A lone tyrosine stands at the end of a helix in the binding site on Ptr1, an HTH-type transcriptional regulator from Methanocaldococcaceae. The helix mixes nonpolar and charged side chains, and a loop connects it to a strand that also forms part of the site.

Target sequence: MLDRIDLKILRILNGNARKSFREIGRELGISEGTVRNRVKRLTEKGIITGFHASINPKNLGFEVVAILGLYIKPSKVEETLNKLKELDEIVELYQTTGEYDAVCIAILKDIESLGKFLAEKIYPLVNVNGCKVTLVLRTFKDGSKMPI

Starting sequence of the 94-residue minibinder: DSRLEELIEMFASKNELIFIEGFFELFDYFHRLETKDMIKAVIYTIRVVKGRAKDKRPYKKLLKKADKVEKTGDRVKMRQVFIDVYKVVKKANQ

Computed backbone of the complex, before any changes:
């Protein structure tokens, strides 16, 4: 399915997605057109899921990163997660094994805003039985790079 | 309830991280209660922190607000009252 050239392109883009197809071609000894066609195919197959900037939330005044452990009524987990995934404040959302039924990462401006978010958007969800708030004090690594 | 007293003690801490942890732990504790008990627990929490405060006036205002919300049984508004308690305690710790 993936050949050696595909893997090399993915490794380069994983390190620097702003590198042009011309530069990638030069590095790999292949044409820009070949790189372009490979990237198009990898995207169409869903192997490349998107291109996004990595943004430091504190530089935009988002001072709070919270890990929320959610207890959800067992028969309503998927329904509840479908509602939660629509909330802009939630930047990652996982159904998990272990103590919680789901774990998410929320980014807010301050503690008061997080309290308001819980009061207005999380706790009103009738199937949410509880929410454990864990505040991130410092982020040491926040990229989602593949280990390739 | 010994768990409620423990969480109020955290919320009353002058250590900022313990105070914030107590705030969110109380938030979750209140949510797990039926509406009637949740409202009583929030009001009780206000009375405990008022009893420890030098300036009791902002807490008296919060208790009046909580009494109005109690008559409606509105859980969302009572959570907002508790956010207001957080703001008063935070200011008092500055």
């Amino acid at each position: 399915m993936l050949d050696r050239i595909d893997l090399k392109i993915l490794r380069i883009l994983n390190g620097n997605a702003r590198k042009s197809f011309r530069e990638i071609g030069r590095e790999l000894g292949i044409s820009e057109g070949t790189v372009r066609n490979r990237v198009k195919r990898l995207t169409e197959k869903g192997i490349i899921t998107g291109f996004h900037a990595s943004i430091n939330p504190k530089n935009l005044g988002f001072e709070v990163v919270a890990i929320l452990g959610l207890y959800i009524k067992p028969s309503k987990v998927e329904e509840t997660l479908n509602k939660l995934k629509e909330l802009d404040e939630i930047v990652e959302l996982y159904q998990t094994t272990g103590e919680y039924d789901a774990v998410c990462i929320a980014i807010l401006k301050d503690i008061e805003s997080l309290g308001k978010f819980l009061a207005e958007k999380i706790y009103p969800l009738v199937n949410v039985n509880g929410c454990k708030v864990t505040l991130v004090l410092r982020t040491f690594k926040d990229g989602s790079k593949m280990p390739i | 309830d010994s768990r409620l007293e423990e969480l109020i003690e955290m919320f009353a801490s002058k250590n900022e991280l313990i105070f914030i942890e107590g705030f969110f732990e109380l938030f979750d504790y209140f949510h797990r209660l039926e509406t009637k008990d949740m409202i009583k627990a929030v009001i009780y929490t206000i009375r405990v922190v008022k009893g420890r405060a030098k300036d009791k006036r902002p807490y008296k205002k919060l208790l009046k607000k909580a009494d109005k919300v109690e008559k409606t049984g509105d859980r969302v508004k009572m959570r907002q009252v508790f956010i207001d308690v957080y703001k008063v305690v935070k200011k008092a710790n500055q």

All structures and binding changes described here are computational predictions rather than experimental observations.

The binder meets the target with two helices. Helix 2 runs along the target's nonpolar residues and reaches Tyr123, the loop and the strand, while helix 5 lies against the target helix from Ile111 to Ala119. Each variant is compared with the parent sequence, meaning the best design up to that point. All mutations are in the binder.

## Variant 1

Once I20E and Y86Q are introduced, the predicted interaction weakens greatly. In the parent sequence, binder residues Ile20 and Tyr86 converge from different helices on the target's Ile111. The variant cannot be placed reliably on the target, plausibly because a carboxylate and an amide make poor partners for this nonpolar side chain. Neither mutation is kept.

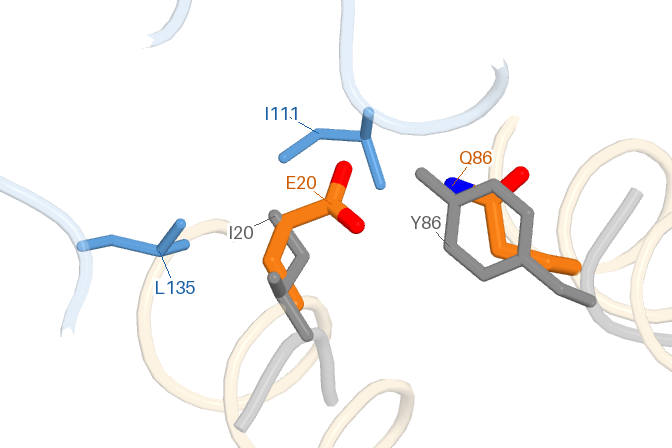
I20E and Y86Q near target Ile111 and Leu135, with old side chains in gray, new ones in orange and target residues in blue. Dashes in these pictures mark polar contacts in a single prediction; the text follows the consensus of the predictions, so the two can differ.

## Variant 2

With E25R and D28Y, binding is expected to stay about level with the parent sequence, which is retained. Binder Glu25 gives up its salt bridge to target Lys132, and the arginine puts a like charge there. Binder Tyr28 trades the aspartate's hydrogen bonds to target Tyr123 and Cys131 for bonds to the backbone of Asn127 and Val128. The binder also shifts, forming possibly compensating salt bridges from its Glu21 and Arg79 to target Lys132 and Glu120, respectively.

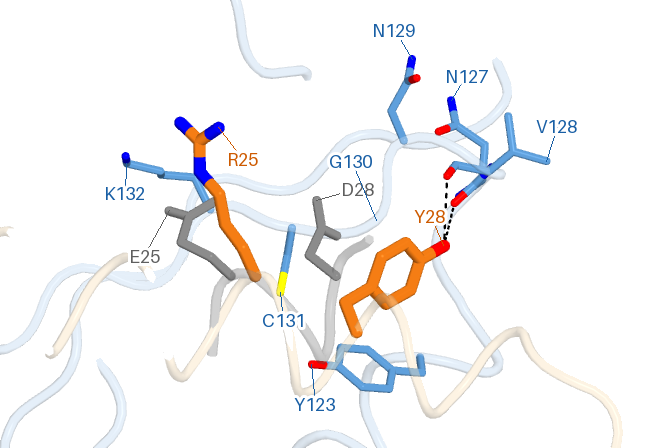
E25R and D28Y beside target Tyr123 and the stretch from Asn127 to Lys132.

## Variant 3

Should D28S and R32K be adopted, the target is predicted to be held more weakly. Binder Ser28 only grazes target Tyr123 and Cys131, to which the aspartate was hydrogen-bonded, while binder Lys32 settles against target Asn129. The lost bonds may outweigh the new contact, although the two effects cannot be separated. The variant is discarded.

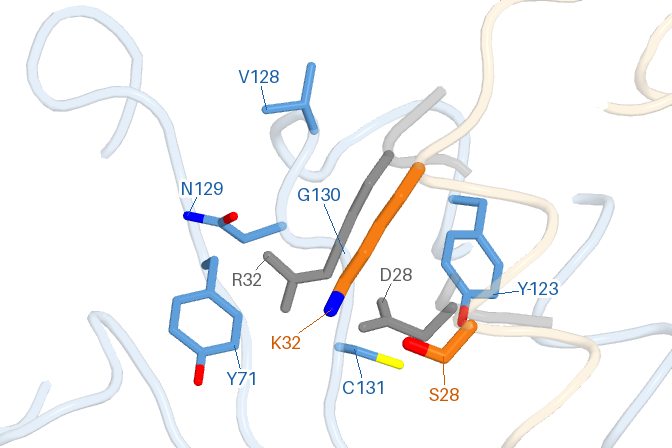
D28S and R32K with target Tyr71, Tyr123 and Val128 to Cys131.

## Variant 4

F27H and R32E render the binder far less potent in the model, and both are dropped. Binder Phe27 had covered target Gly115, Ala119 and Tyr123, whereas binder Arg32 only skirted Tyr71, Asn129 and Gly130. A smaller, more polar ring may suit that patch poorly, but no dependable bound structure emerges, and the charge reversal could also contribute.

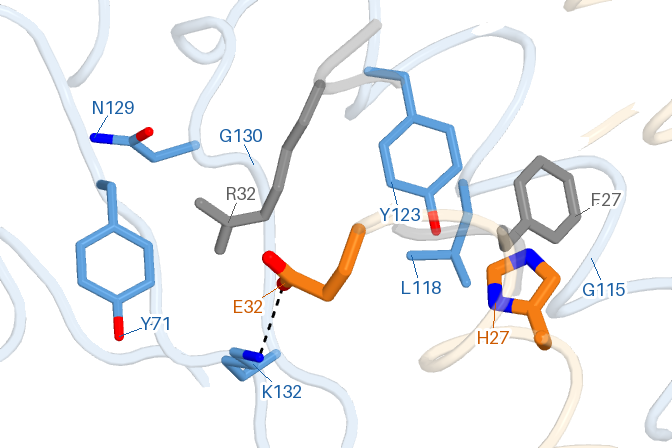
F27H and R32E near target Gly115, Tyr123, Asn129 and Gly130.

## Variant 5

Once F24G and D28E are introduced, the modelled interaction weakens sharply, leaving the binding geometry uncertain. Binder Phe24 had nestled among target Ile111, Leu114, Leu118 and Val133. Glycine removes that side chain and generally destabilizes helices, a likely explanation, though lengthening binder Asp28 may also disturb its hydrogen bonds. The parent sequence stands.

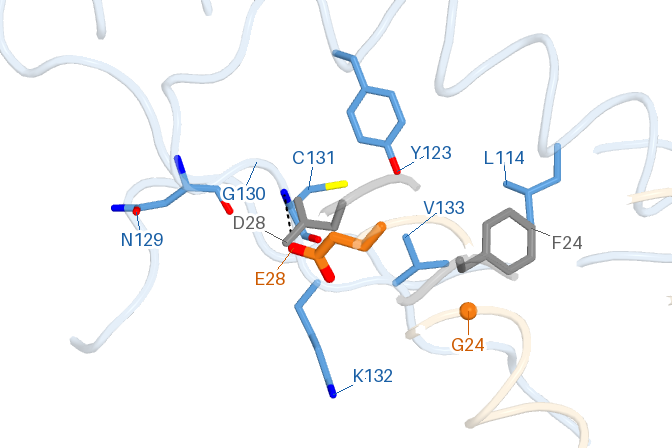
F24G and D28E with target Leu114, Tyr123, Cys131 and Val133.

## Variant 6

With R79V and K87R, binding is expected to decrease, so the pair is not kept. Binder residue 79 still touches target Ala119, and residue 87 preserves its salt bridge to target Glu112. Elsewhere, binder Asp28 loses packing against target Gly130 and Cys131, and hydrogen bonds to the loop rearrange. These contacts do not clearly explain the decline.

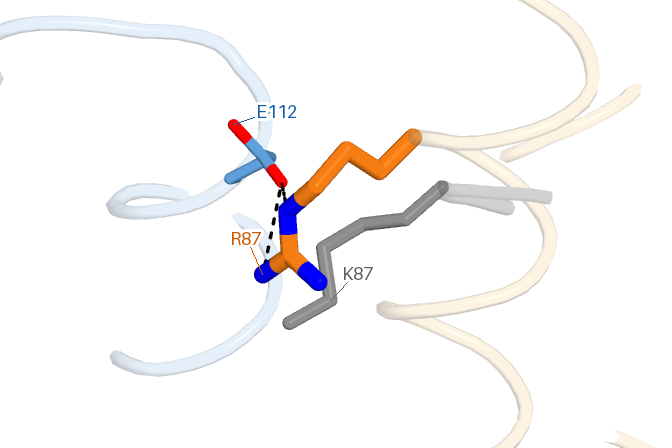
K87R next to target Glu112.

## Variant 7

Should V76I and R79Y be adopted, the target is predicted to be held more tightly. Binder Tyr79 keeps the arginine's contact with target Ala119 and adds one with Tyr123. Binder Ile76 lightly brushes target Ala119, Glu120 and Pro124, where valine approached only Ala119. Fuller coverage of the end of the target helix may underlie the gain, which belongs to the pair. Both mutations enter the parent sequence.

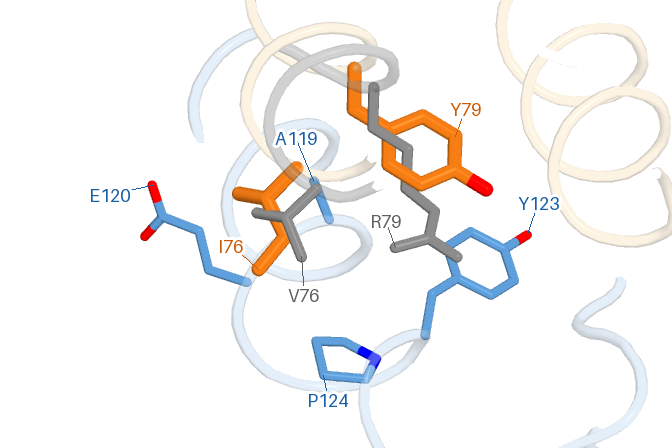
V76I and R79Y beside target Ala119, Glu120, Tyr123 and Pro124.

## Variant 8

F27M and Q80H render the binder more potent in the prediction. Binder Met27 loses the ring's contact with target Ala119 but remains against Gly115 and Tyr123, and the binder backbone at positions 27 and 28 now hydrogen-bonds to that tyrosine. Binder His80 bonds to target Glu120, whereas glutamine had no lasting partner. The flexible methionine may help the tyrosine settle against helix 2, but either mutation could be responsible. Both are carried forward.

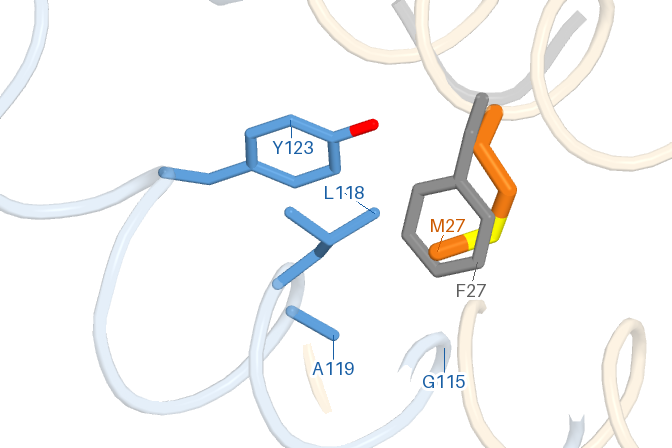
F27M among target Gly115, Leu118, Ala119 and Tyr123.

## Variant 9

Once F24W and R32Q are introduced, the computed interaction persists essentially unaltered. Binder Trp24 occupies much the same hydrophobic patch as phenylalanine, gaining target Gly115 and losing Leu135. Binder Gln32 forfeits the hydrogen bonds that Arg32 makes to target Asn129 in the current parent sequence. The patch appears to have room for a larger ring, but the variant is not adopted.

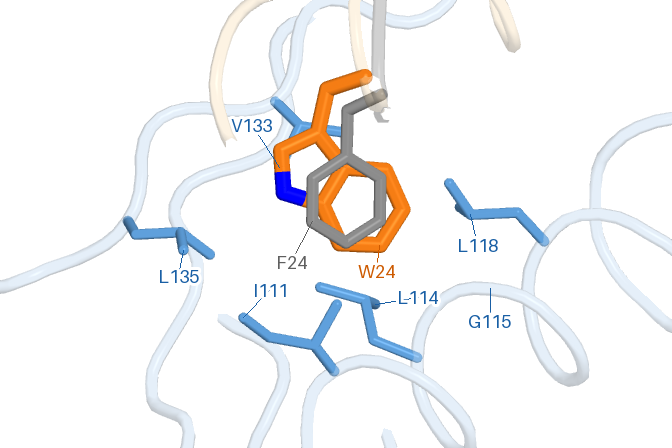
F24W with target Ile111, Leu114, Gly115, Leu118, Val133 and Leu135.

## Variant 10

With F24I and E25D, binding is expected to remain comparable, and the parent sequence is unchanged. Binder Ile24 retains target Leu114, Val133 and Leu135 but no longer reaches Ile111 or Leu118. The shorter binder Asp25 loses the salt bridge to target Lys132. Evidently neither that bridge nor an aromatic ring at position 24 is essential here.

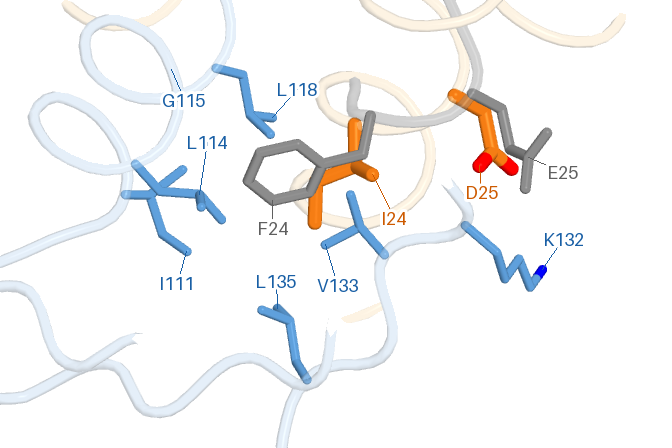
F24I and E25D near target Leu114, Lys132, Val133 and Leu135.

## Variant 11

Should E25A and Y79R be adopted, the target is predicted to be held about as tightly. Binder Ala25 cannot bridge to target Lys132. The restored binder Arg79 lies against target Ala119 and Tyr123, as tyrosine did, and hydrogen-bonds to the Ala119 backbone. This cautions against crediting the gain in variant 7 to tyrosine alone. The parent sequence keeps Glu25 and Tyr79.

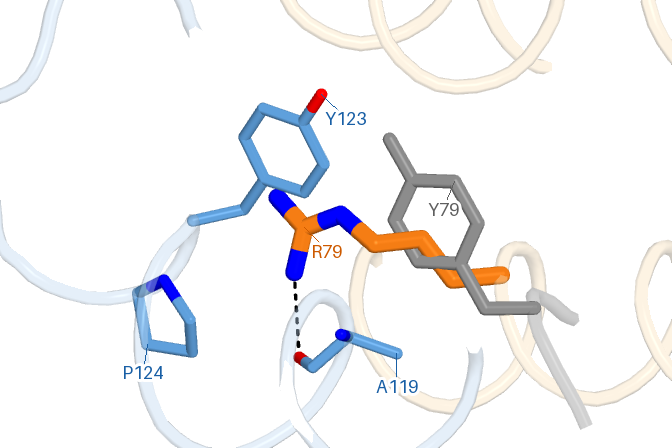
Y79R beside target Ala119, Tyr123 and Pro124.

## Variant 12

R32D and I76L leave the binder's predicted potency about the same and are not retained. Binder Asp32 loses the arginine's hold on target Asn129, while binder Leu76 keeps contact with target Glu120 and adds Ala119. Together with variant 9, this suggests that the bonds to Asn129 contribute little.

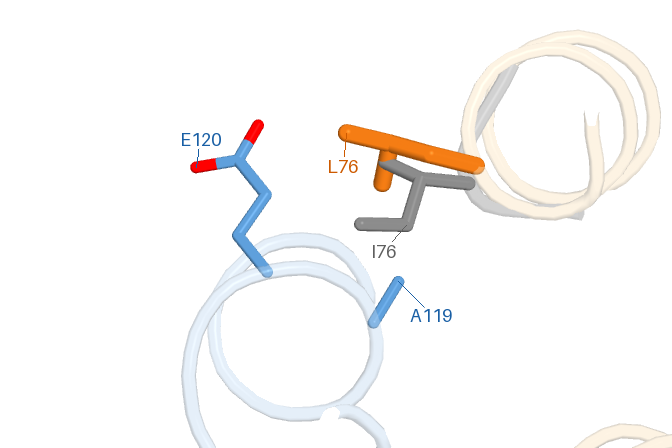
I76L next to target Ala119 and Glu120.

## Variant 13

Once F24V and D28E are introduced, the modelled interaction is largely unchanged. Binder Val24 reaches only Val133 of the target's hydrophobic patch. Binder Glu28 maintains the backbone bond to target Tyr123, and adds contact with Lys132 and a hydrogen bond to the Val133 backbone, perhaps offsetting the lost packing. Tolerance of D28E points toward glycine as the problem in variant 5, although the background differed. Neither mutation is carried forward.

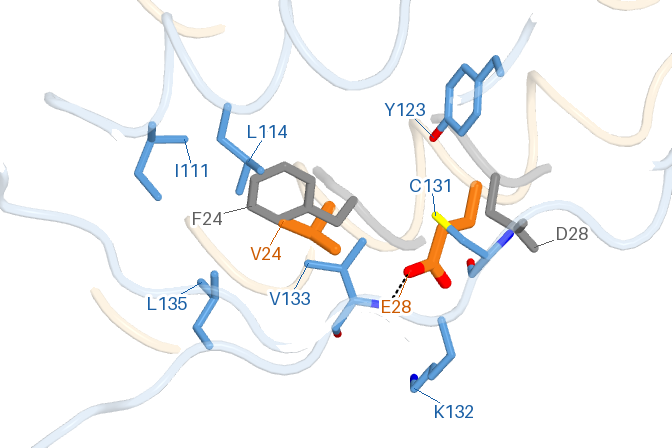
F24V and D28E with target Leu114, Tyr123, Lys132 and Val133.

## Variant 14

With F24A and R32D, binding is expected to fall below that of the parent sequence, which stays. Binder Ala24 retains only target Val133, and binder Asp32 scarcely reaches target Asn129. Because R32D is tolerated in variant 12, alanine is the likelier cause. Valine has the same partner in variant 13, but offers more nonpolar bulk and may be helped by binder Glu28.

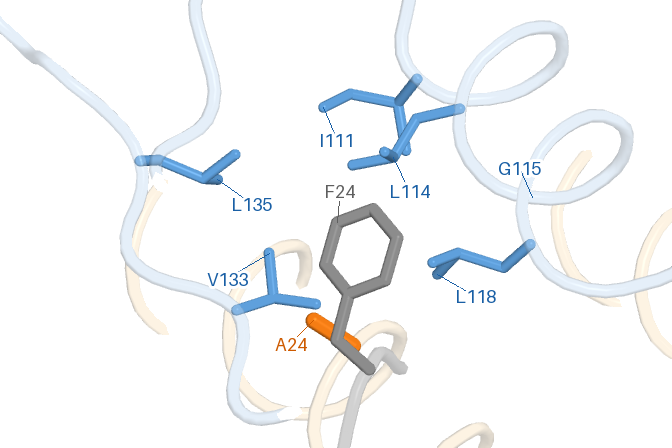
F24A among target Ile111, Leu114, Leu118, Val133 and Leu135.

## Variant 15

Should E25T and Y79F be adopted, the predicted hold on the target stays much the same. Binder Phe79 preserves the contacts with target Ala119 and Tyr123, suggesting that the tyrosine hydroxyl is dispensable. Binder Thr25 gives up the bridge to target Lys132, a loss that again has no evident cost. The variant is set aside.

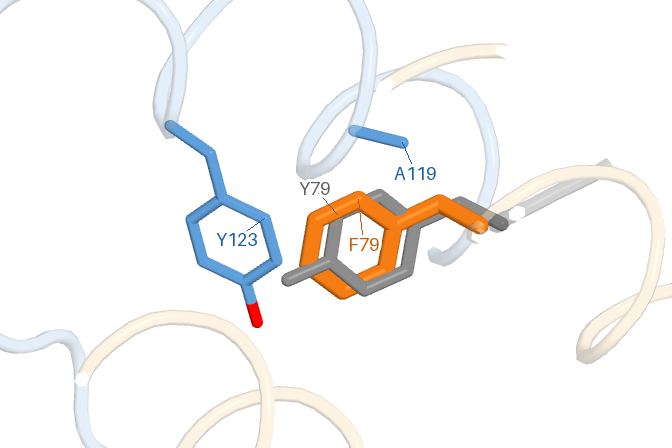
Y79F beside target Ala119 and Tyr123.

## Variant 16

L17W and H31G render the binder neither clearly more nor less potent in the model. Binder Trp17 rests on target Leu137, as leucine did. Binder Gly31 loses the histidine's packing against target Tyr123 and Val128 and its bond to the Asn127 backbone. New contacts elsewhere, including a salt bridge from binder Lys87 to target Glu112, may compensate. The parent sequence is kept.

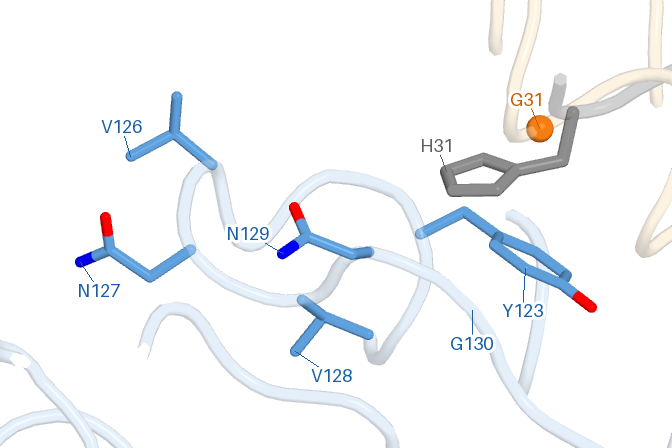
H31G near target Tyr123 and the loop from Val126 to Gly130.

## Variant 17

Once I83M and Y86F are introduced, the predicted interaction remains about as strong, and neither is adopted. Binder Met83 stays against target Gly115 and Lys116 but loses Glu112. Binder Phe86 meets target Ile111 and Glu112 just as tyrosine did, so the ring alone seems sufficient.

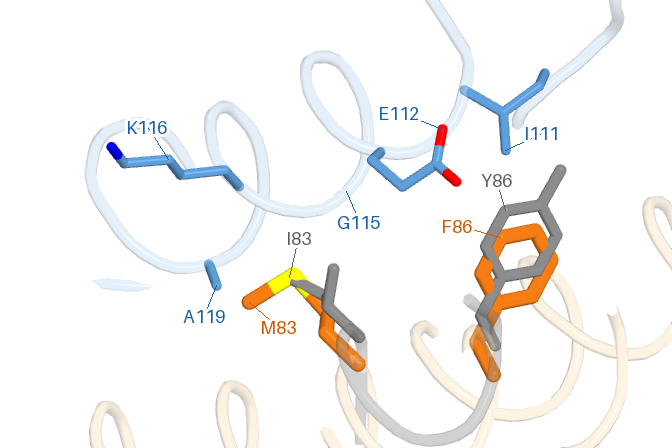
I83M and Y86F with target Ile111, Glu112, Gly115 and Lys116.

## Final design

The best design overall is variant 8, which carries F27M, V76I, R79Y and Q80H and is predicted to bind far better than the starting design.

Final sequence: DSRLEELIEMFASKNELIFIEGFFELMDYFHRLETKDMIKAVIYTIRVVKGRAKDKRPYKKLLKKADKVEKTGDRIKMYHVFIDVYKVVKKANQ

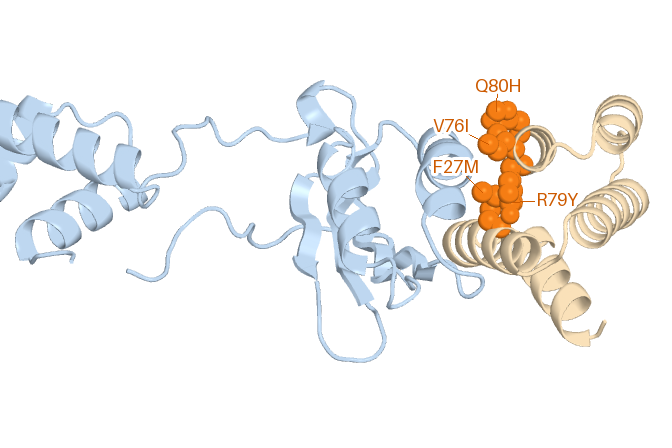
The final complex, with the target in pale blue, the binder in pale orange and side chains that differ from the start as orange spheres.

The predictions favor nonpolar coverage of the target patch formed by Ile111, Leu114, Leu118, Val133 and Leu135. Binder position 24 sits at its center, where phenylalanine, tryptophan, isoleucine and valine all serve in the combinations tried. Binder Ile20, Phe23 and an aromatic ring at position 86 surround target Ile111.

Around target Tyr123 and Glu120, the favored binder combines Met27 with a hydrogen-bonding His80, an aliphatic residue at 76, and a side chain at 79 large enough to reach the tyrosine, whether aromatic or arginine. Binder position 28 accommodates aspartate, glutamate or tyrosine, while position 25, and apparently 32, tolerates varied chemistry despite the polar contacts made there.

The predictions disfavor glycine or alanine at binder position 24, polar replacements at 20 and 86 together, and the pairs F27H with R32E, D28S with R32K, and R79V with K87R. Since every variant changes two residues, preferences at single positions remain inferences. The most consistent is to keep substantial hydrophobic side chains against the target's nonpolar surface.